# Fitting a minibinder to a Bacillota cytidylyltransferase

The surface covered by this binder combines an exposed loop with neighbouring helices that offer both acidic and hydrophobic side chains. It belongs to 2-C-methyl-D-erythritol 4-phosphate cytidylyltransferase from Bacillota.

Target sequence: MESVSVVIAAGGTSGRMEGINKLLAPLGGVPVIIRTVKAFHDIRYIKQIILVIPKKDESEYLSLLSEYRVNRKVKIAYAGSTRRHSVYNGLLSLSDKEGIVLIHDGARPLVTRKIIDECVDGAKRYGVCVAASKSTDTVKIADSIMFIEKTLDRDKVYNAQTPQAFKTEFALDFHKRAEADDLEVTDDCMIAEHYGHNVKIIESDSLNLKITTKSDLVIASAILADGYYTEAHDS

The starting binder, 77 residues long: RSAPELFLDALDREAGRRAAAGLPDRLTFAEYARLLPRFARDTGLPQEADAIFRATQPEDDESVPIEELKRRVRRLL

In silico complex, binder last:
């Protein structure tokens, strides 16, 4: 079986999050970031998790990881100036640079085992894949003065989420090239697209939300309380 | 007893612990956020812990006196 590793981006920001504090908020009584780590940690085939954080927050995260007994598979890497740099720092920290790597947002604590397994299989088969949910809204392209320029075909529009999964060699190569090219991207699979690699969509849903606001915490809490989410584990 | 009443006790215990350790009688956001998972575990009230946190949390860069945090929690009674 190929080695499977995870890089969790918890460096806080592409400039839109208000610090690290949302990742420490309780969700069903457990810090958001700890739920995210647990979603992968308790899966037997996952060998290593790199948690990418601001250096200033290291002691807090180490304490939490120990308290929740999820530190055995976890290695710390430090955030860079952008999400792309933070992910690359995480990739460079992998002990095994072959196999499969999942890149995941620290603020997505409700990822399911099903989505994780499908992303791993997708990366094995296609080299690069992304969890994405079909858009339920009509999407408009606006011009610089806020008039509608174009309406997209909703049946073809997907909202990218994470995990974004790669054969590890591809992730390392793409990020090395992106570093050399100083490439601006908003997610990891855009890098593969830029260098001409096909990216397979793995269908996900709206329950795998990214927690960026207080209202997202309310939504995530409701999802947990109503039983729409089952934690991943091998028992 | 209500979840806010129980959490006021937790804040008193934290104040005592910090005094014994020579730490300030104030909590940062991160220090406060850490108390809610402990409370949830100790009481079996995870949804109430979430609700208390959302209603009383410090701002991201704020260090708040424990007495002010207690005032915020009392408003939930």
């Amino acid at each position: 079986m190929e080695s499977v590793s995870v890089v969790i981006a918890a460096g806080g920001t592409s400039g839109r999050m208000e610090g690290i504090n949302k990742l420490l908020a309780p969700l069903g009584g457990v810090p958001v970031i700890i739920r995210t780590v647990k979603a992968f940690h308790d899966i037997r085939y996952i060998k290593q998790i790199i948690l990418v954080i601001p250096k200033k927050d290291e002691s807090e995260y180490l304490s939490l990881l120990s308290e929740y007994r999820v530190n055995r598979k976890v290695k710390i890497a430090y955030a860079g100036s952008t999400r792309r740099h933070s992910v690359y720092n995480g990739l460079l920290s992998l002990s095994d640079k072959e196999g499969i790597v999942l890149i995941h947002d620290g603020a997505r604590p409700l990822v399911t085992r099903k989505i994780i397994d499908e992303c791993v299989d997708g990366a094995k088969r296609y080299g690069v894949c992304v969890a994405a949910s079909k858009s339920t809204d009509t999407v408009k392209i606006a011009d610089s003065i806020m008039f509608i320029e174009k309406t997209l075909d909703r049946d073809k529009v997907y909202n990218a989420q994470t995990p974004q999964a790669f054969k590890t060699e591809f992730a390392l190569d793409f990020h090395k090239r992106a570093e050399a090219d100083d490439l601006e991207v908003t997610d990891d699979c855009m890098i593969a697209e830029h260098y001409g690699h096909n990216v397979k969509i793995i269908e996900s849903d709206s329950l795998n939300l990214k927690i960026t606001t207080k209202s997202d915490l309310v939504i995530a809490s409701a999802i947990l309380a109503d039983g729409y989410y089952t934690e991943a584990h091998d028992s | 007893r209500s979840a806010p009443e129980l959490f006021l006790d937790a804040l008193d215990r934290e104040a005592g612990r910090r005094a014994a350790a020579g730490l300030p009688d104030r909590l940062t956001f991160a220090e406060y956020a850490r108390l809610l998972p402990r409370f949830a575990r100790d009481t079996g009230l995870p949804q109430e812990a979430d609700a208390i946190f959302r209603a009383t949390q410090p701002e991201d860069d704020e260090s708040v006196p424990i007495e002010e945090l207690k005032r915020r929690v009392r408003r939930l009674l």

Every structure and binding effect here is a model's computed judgement, with nothing measured. Mutations always refer to the binder, and each variant is compared with the baseline, the best design so far.

## Helix 3 and the target's C-terminal helix

Problem: What does Q47W/R54K do in helix 3?

Solution: It is predicted to weaken binding. In the baseline, binder Gln47 hydrogen-bonds to target Ser221, and binder Arg54 rests on target Val218. The variant cannot be placed reliably, leaving neither mutation individually accountable.

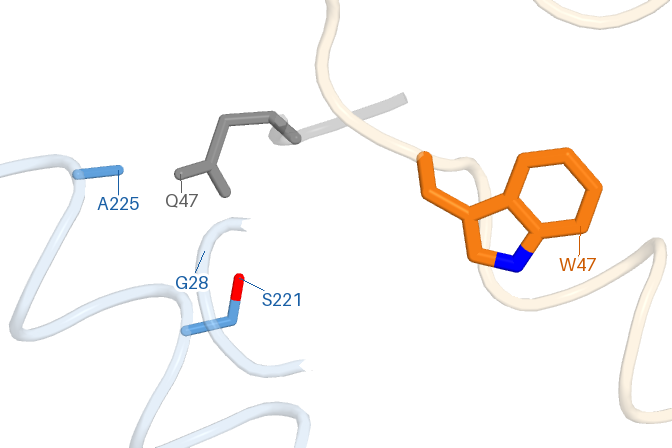
Q47W laid onto the earlier design's pose near target Gly28, Ser221 and Ala225, with the old side chain gray, the new one orange and target residues blue. Only one of the repeated predictions is pictured each time, with dashes for its possible hydrogen bonds; the text goes by what most predictions agree on, which may be fewer bonds.

Problem: How does Q47N/R54I fare at the same positions?

Solution: It scores far above the baseline and replaces it. Binder Asn47 gives up the hydrogen bond and only grazes target Ala225, while binder Ile54 covers target Leu217 as well as Val218. A branched hydrocarbon plausibly suits this greasy patch better than arginine, though the pair shares the credit.

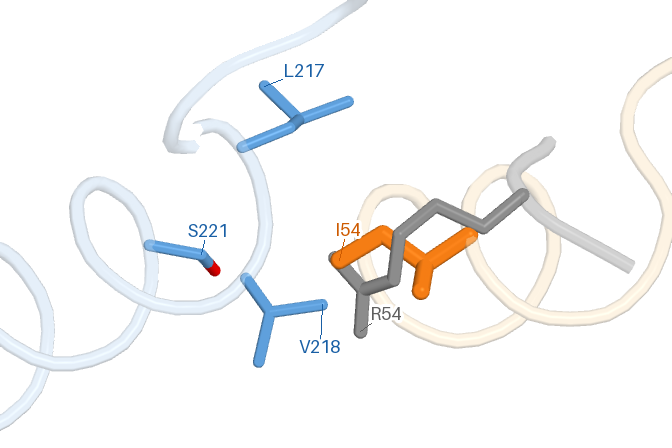
R54I beside target Leu217, Val218 and Ser221.

## Across helices 2 and 3

Problem: What if helix 2 takes two glutamines, F29Q/A30Q?

Solution: Predicted binding is essentially unchanged, and the baseline stays. Binder position 29 moves from target Asn21 and Lys22 to Gly19 and Ile20, hydrogen-bonding to the Ile20 backbone. Binder Gln30 settles against target Leu24. The new contacts may simply offset the old.

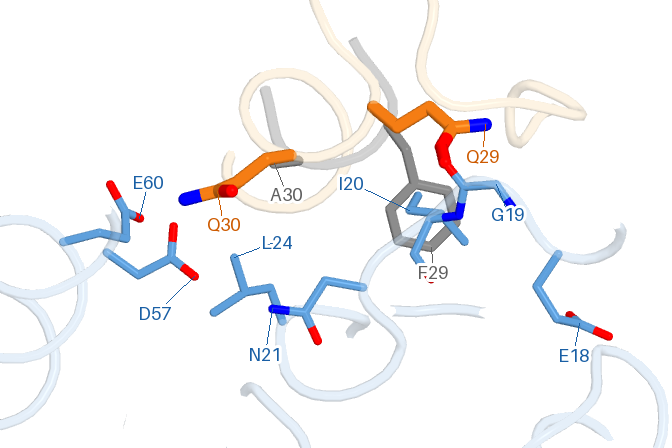
F29Q/A30Q amid target Glu18, Gly19, Ile20, Asn21, Leu24, Asp57 and Glu60.

Problem: And one mutation in each helix, A33S/I54Y?

Solution: The model finds this variant far less likely to bind and gives it no dependable pose. Baseline Ala33 sits on target Leu24, and baseline Ile54 on target Leu217 and Val218. Serine's polarity or tyrosine's bulk could disturb these hydrophobic fits.

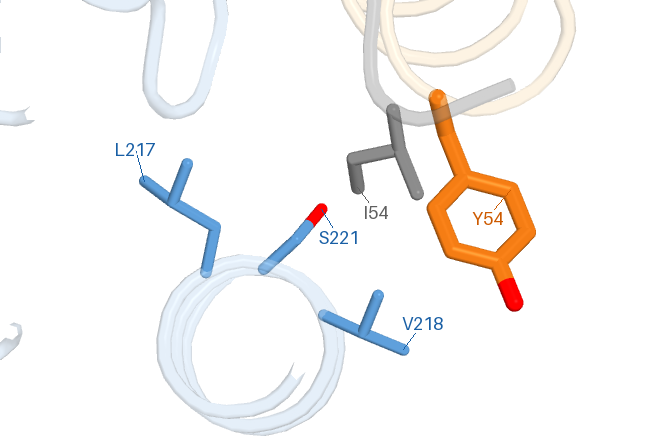
I54Y near target Leu217, Val218 and Ser221.

Problem: Where does F29W/P46N/D50E leave the design?

Solution: It underperforms badly in silico, with its placement uncertain. Baseline Phe29 touches target Asn21 and Lys22, and baseline Pro46 touches target Gly28. Baseline Asp50 hydrogen-bonds to target Ser221 and the backbone of Gly28 and Gly29. Glutamate's extra carbon might spoil that geometry, but either companion mutation could be responsible.

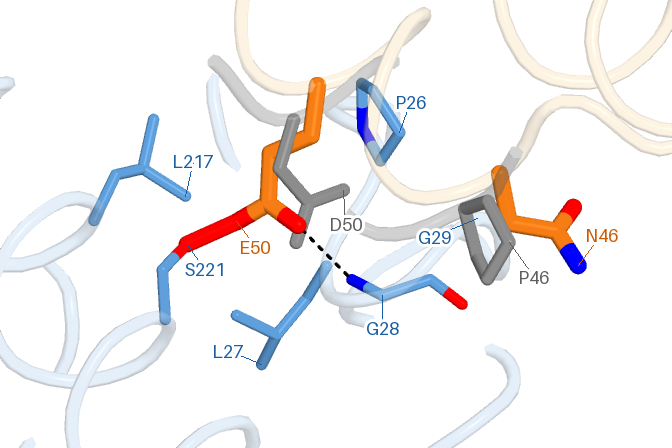
D50E and P46N with target Pro26, Leu27, Gly28, Gly29, Leu217 and Ser221.

## Helix 2 and the target loop

Problem: What follows from P37T alone, within helix 2?

Solution: It is predicted to strengthen binding and becomes the baseline. Binder Thr37 keeps proline's contacts with target Pro26, Gly29 and Pro31 and adds Val30. Closer fit or a more regular helix may explain the gain, which comes despite binder Leu36 loosening from target Pro26 and binder Arg41 losing a hydrogen bond to target Tyr68.

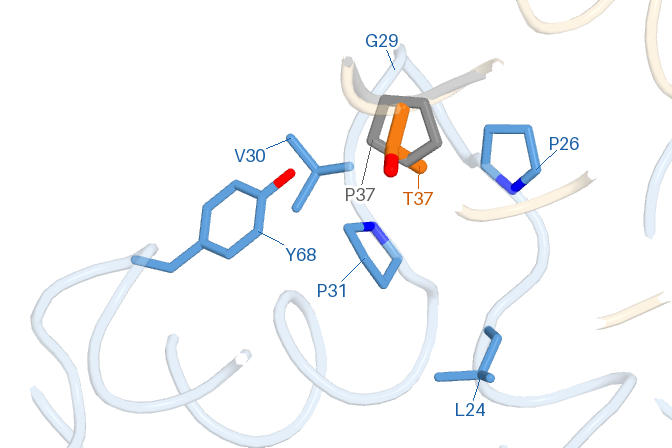
P37T with target Leu24, Pro26, Gly29, Val30, Pro31 and Tyr68.

Problem: One turn along, what about A40R?

Solution: This is expected to hurt severely. Binder Ala40 lies against target Gly29, and with arginine the model finds no convincing arrangement. Because glycine lets a partner approach the backbone closely, there is probably little room for a long, charged side chain.

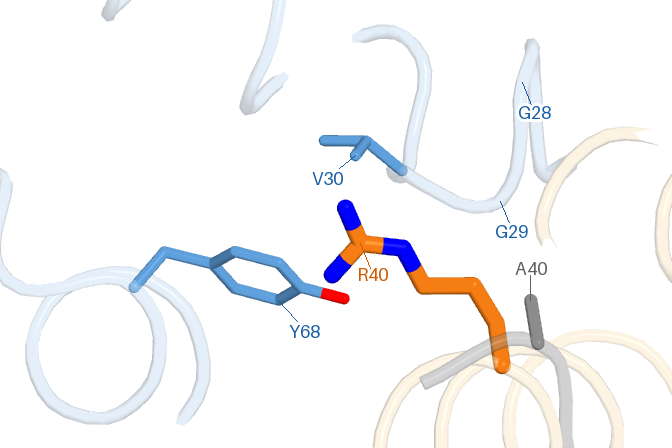
A40R near target Gly28, Gly29, Val30 and Tyr68.

Problem: How does A33K/E59Q, in helix 2 and the binder's loop, compare?

Solution: It scores far below the baseline, and its pose is unresolved. Binder Glu59 has no lasting target contact to lose, so suspicion falls on lysine crowding the spot where binder Ala33 meets target Leu24.

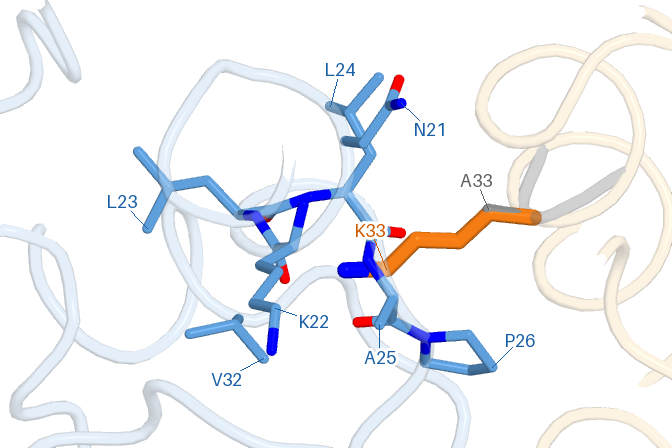
A33K laid onto the earlier design's pose, with target Asn21, Lys22, Leu23, Leu24, Ala25, Pro26 and Val32.

## The binder's loop and nearby helix positions

Problem: What happens with Q57D/D61Q, both in the loop?

Solution: The pair is predicted to weaken binding. Binder Gln57 merely brushes target Lys214, whereas aspartate packs against it and forms a salt bridge with target Lys22. Binder position 61 stays disengaged, and binder Asp60 loses its backbone hydrogen bond to target Asn21. These contacts do not clearly explain the decline.

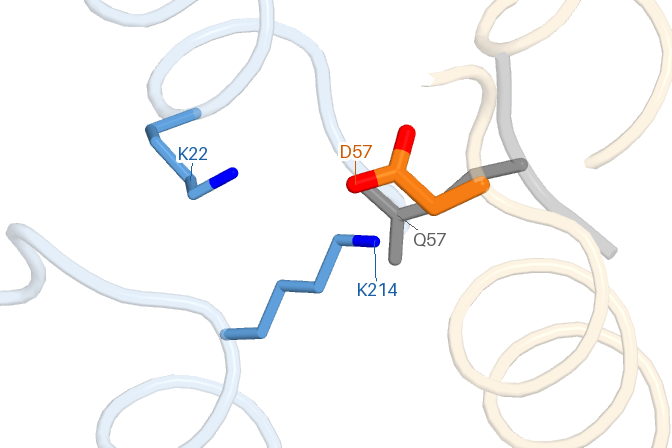
Q57D with target Lys22 and Lys214.

Problem: What is the effect of P46L/D60K, in helix 3 and the loop?

Solution: It comes out level in silico, so the baseline stands. Binder Leu46 touches target Gly28 just as proline does. Binder Lys60 loses the bond to target Asn21 and only skims Glu18 and Ile20, while binder Arg34 loses its salt bridge to target Glu60. Both mutated positions appear tolerant.

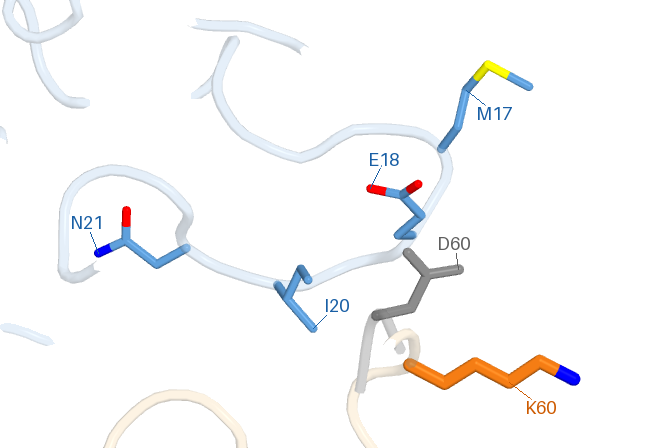
D60K near target Met17, Glu18, Ile20 and Asn21.

Problem: Back in helix 2, what does A33G/R41Y bring?

Solution: Modelled binding weakens sharply. Lacking alanine's methyl group, binder Gly33 makes only faint contact with target Leu24 and Pro26. Binder Tyr41 forfeits arginine's salt bridge to target Glu67 and finds no stable partner. Either loss could contribute.

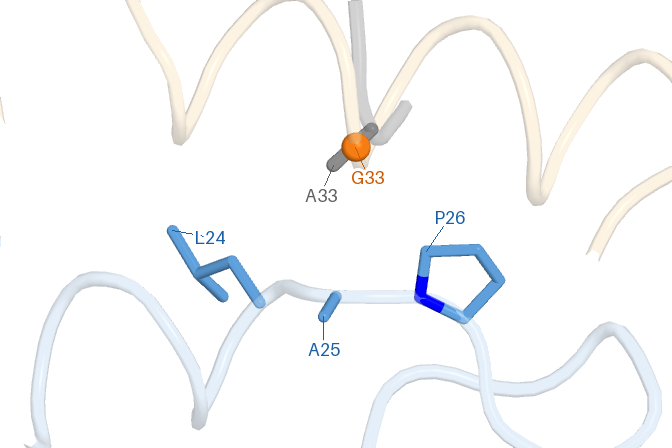
A33G beside target Leu24, Ala25 and Pro26.

Problem: What if that glycine comes with a loop mutation, as A33G/D60E?

Solution: This too scores below the baseline, though less steeply. Binder Gly33 again barely reaches target Leu24, and binder Glu60 rests on target Gly19 instead of bonding to Asn21. The shared glycine, which also tends to destabilize helices, is a likely cause, and the milder drop hints that binder Arg41 matters.

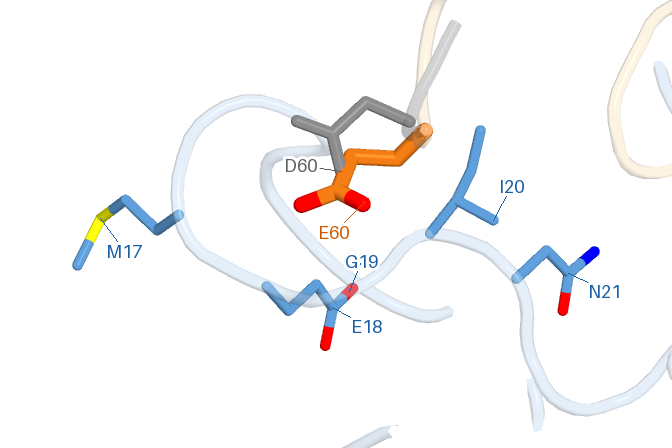
D60E near target Met17, Glu18, Gly19, Ile20 and Asn21.

Problem: How does the model judge I54H/D60V?

Solution: It is about as likely to bind as the baseline, which is retained. Binder His54 keeps target Leu217 and Val218 and adds a hydrogen bond to Ser221. Binder Val60 exchanges its backbone bond for contacts with target Met17, Asn21 and Lys22. Position 54 apparently accepts some polarity if the packing survives.

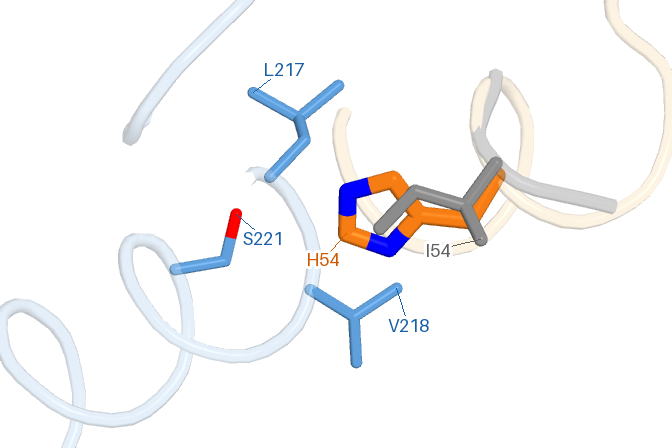
I54H with target Leu217, Val218 and Ser221.

## The centre of the interface and its flanks

Problem: What comes of A30L/R34A/F53I, spanning both helices?

Solution: A large loss of binding is predicted, with no trustworthy pose. Baseline Ala30 hardly touches the target, but baseline Arg34 forms salt bridges with target Glu60 and Glu67, and baseline Phe53 covers target Ala25, Pro26 and Leu217. Losing either the charge or the ring could be costly.

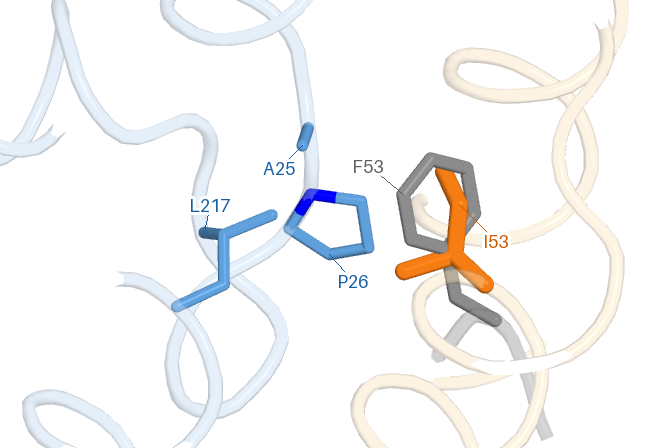
F53I, one of three mutations in this variant, near target Ala25, Pro26 and Leu217.

Problem: With binder Arg34 intact, what does F53I/D61E do?

Solution: It also underperforms heavily in silico. Binder Ile53 retains only target Pro26, and binder Thr37 slips off target Gly29 and Val30. Since binder position 61 makes no steady contact either way, the missing ring, broad enough to span loop and helix, is the likelier cause.

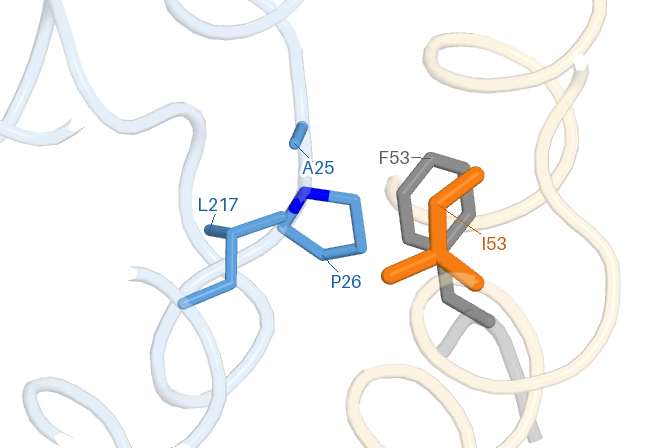
F53I, here paired with D61E, beside target Ala25, Pro26 and Leu217.

Problem: What about L36M/N47R/Q57M, across both helices and the loop?

Solution: The trio is expected to help and becomes the baseline. Three glancing contacts firm up: binder Met36 on target Pro26, binder Met57 on target Lys214, and binder Arg47 on target Ala225, whose backbone it also hydrogen-bonds. Binder Phe53 lets go of target Leu217, but long, flexible side chains may more than compensate. No single mutation can claim the gain.

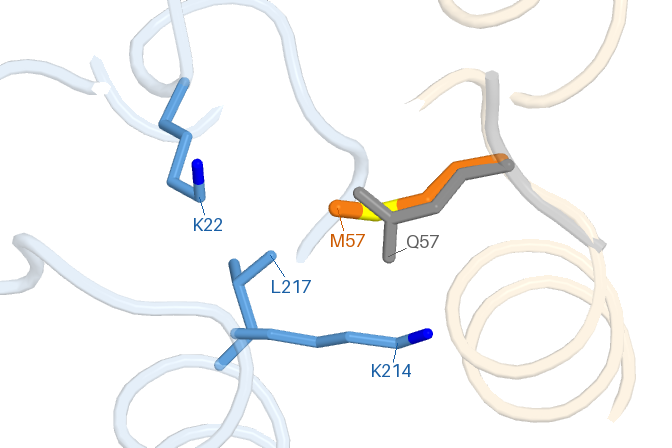
Q57M near target Lys22, Lys214 and Leu217.

## What the target wants

This last variant is the overall best. It carries L36M/P37T/Q47R/R54I/Q57M and scores far above the starting design, with a confidently modelled interface.

Final sequence: RSAPELFLDALDREAGRRAAAGLPDRLTFAEYARLMTRFARDTGLPREADAIFIATMPEDDESVPIEELKRRVRRLL

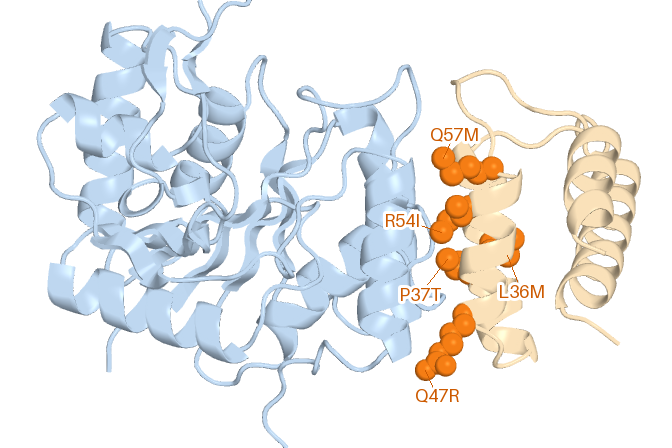
The final complex, with the target pale blue, the binder pale orange and side chains that differ from the start as orange spheres.

The predictions favor a close fit around the target loop from Leu24 to Pro31. On the binder, that means alanine at 33 and 40, threonine at 37, phenylalanine at 53, and aspartate at 50 for backbone hydrogen bonds. They also favor binder Ile54, or perhaps histidine, against target Leu217 and Val218, and arginines at binder 34 and 41 facing target Glu67. Binder Met36, Arg47 and Met57 help as a set, while binder positions 29, 30, 46 and 60 tolerate some change.

The computed results argue against arginine at binder 40, any tested replacement of binder Ala33, and isoleucine at binder 53, although only the first is tested alone. They also caution against trusting a new salt bridge without considering the whole interface.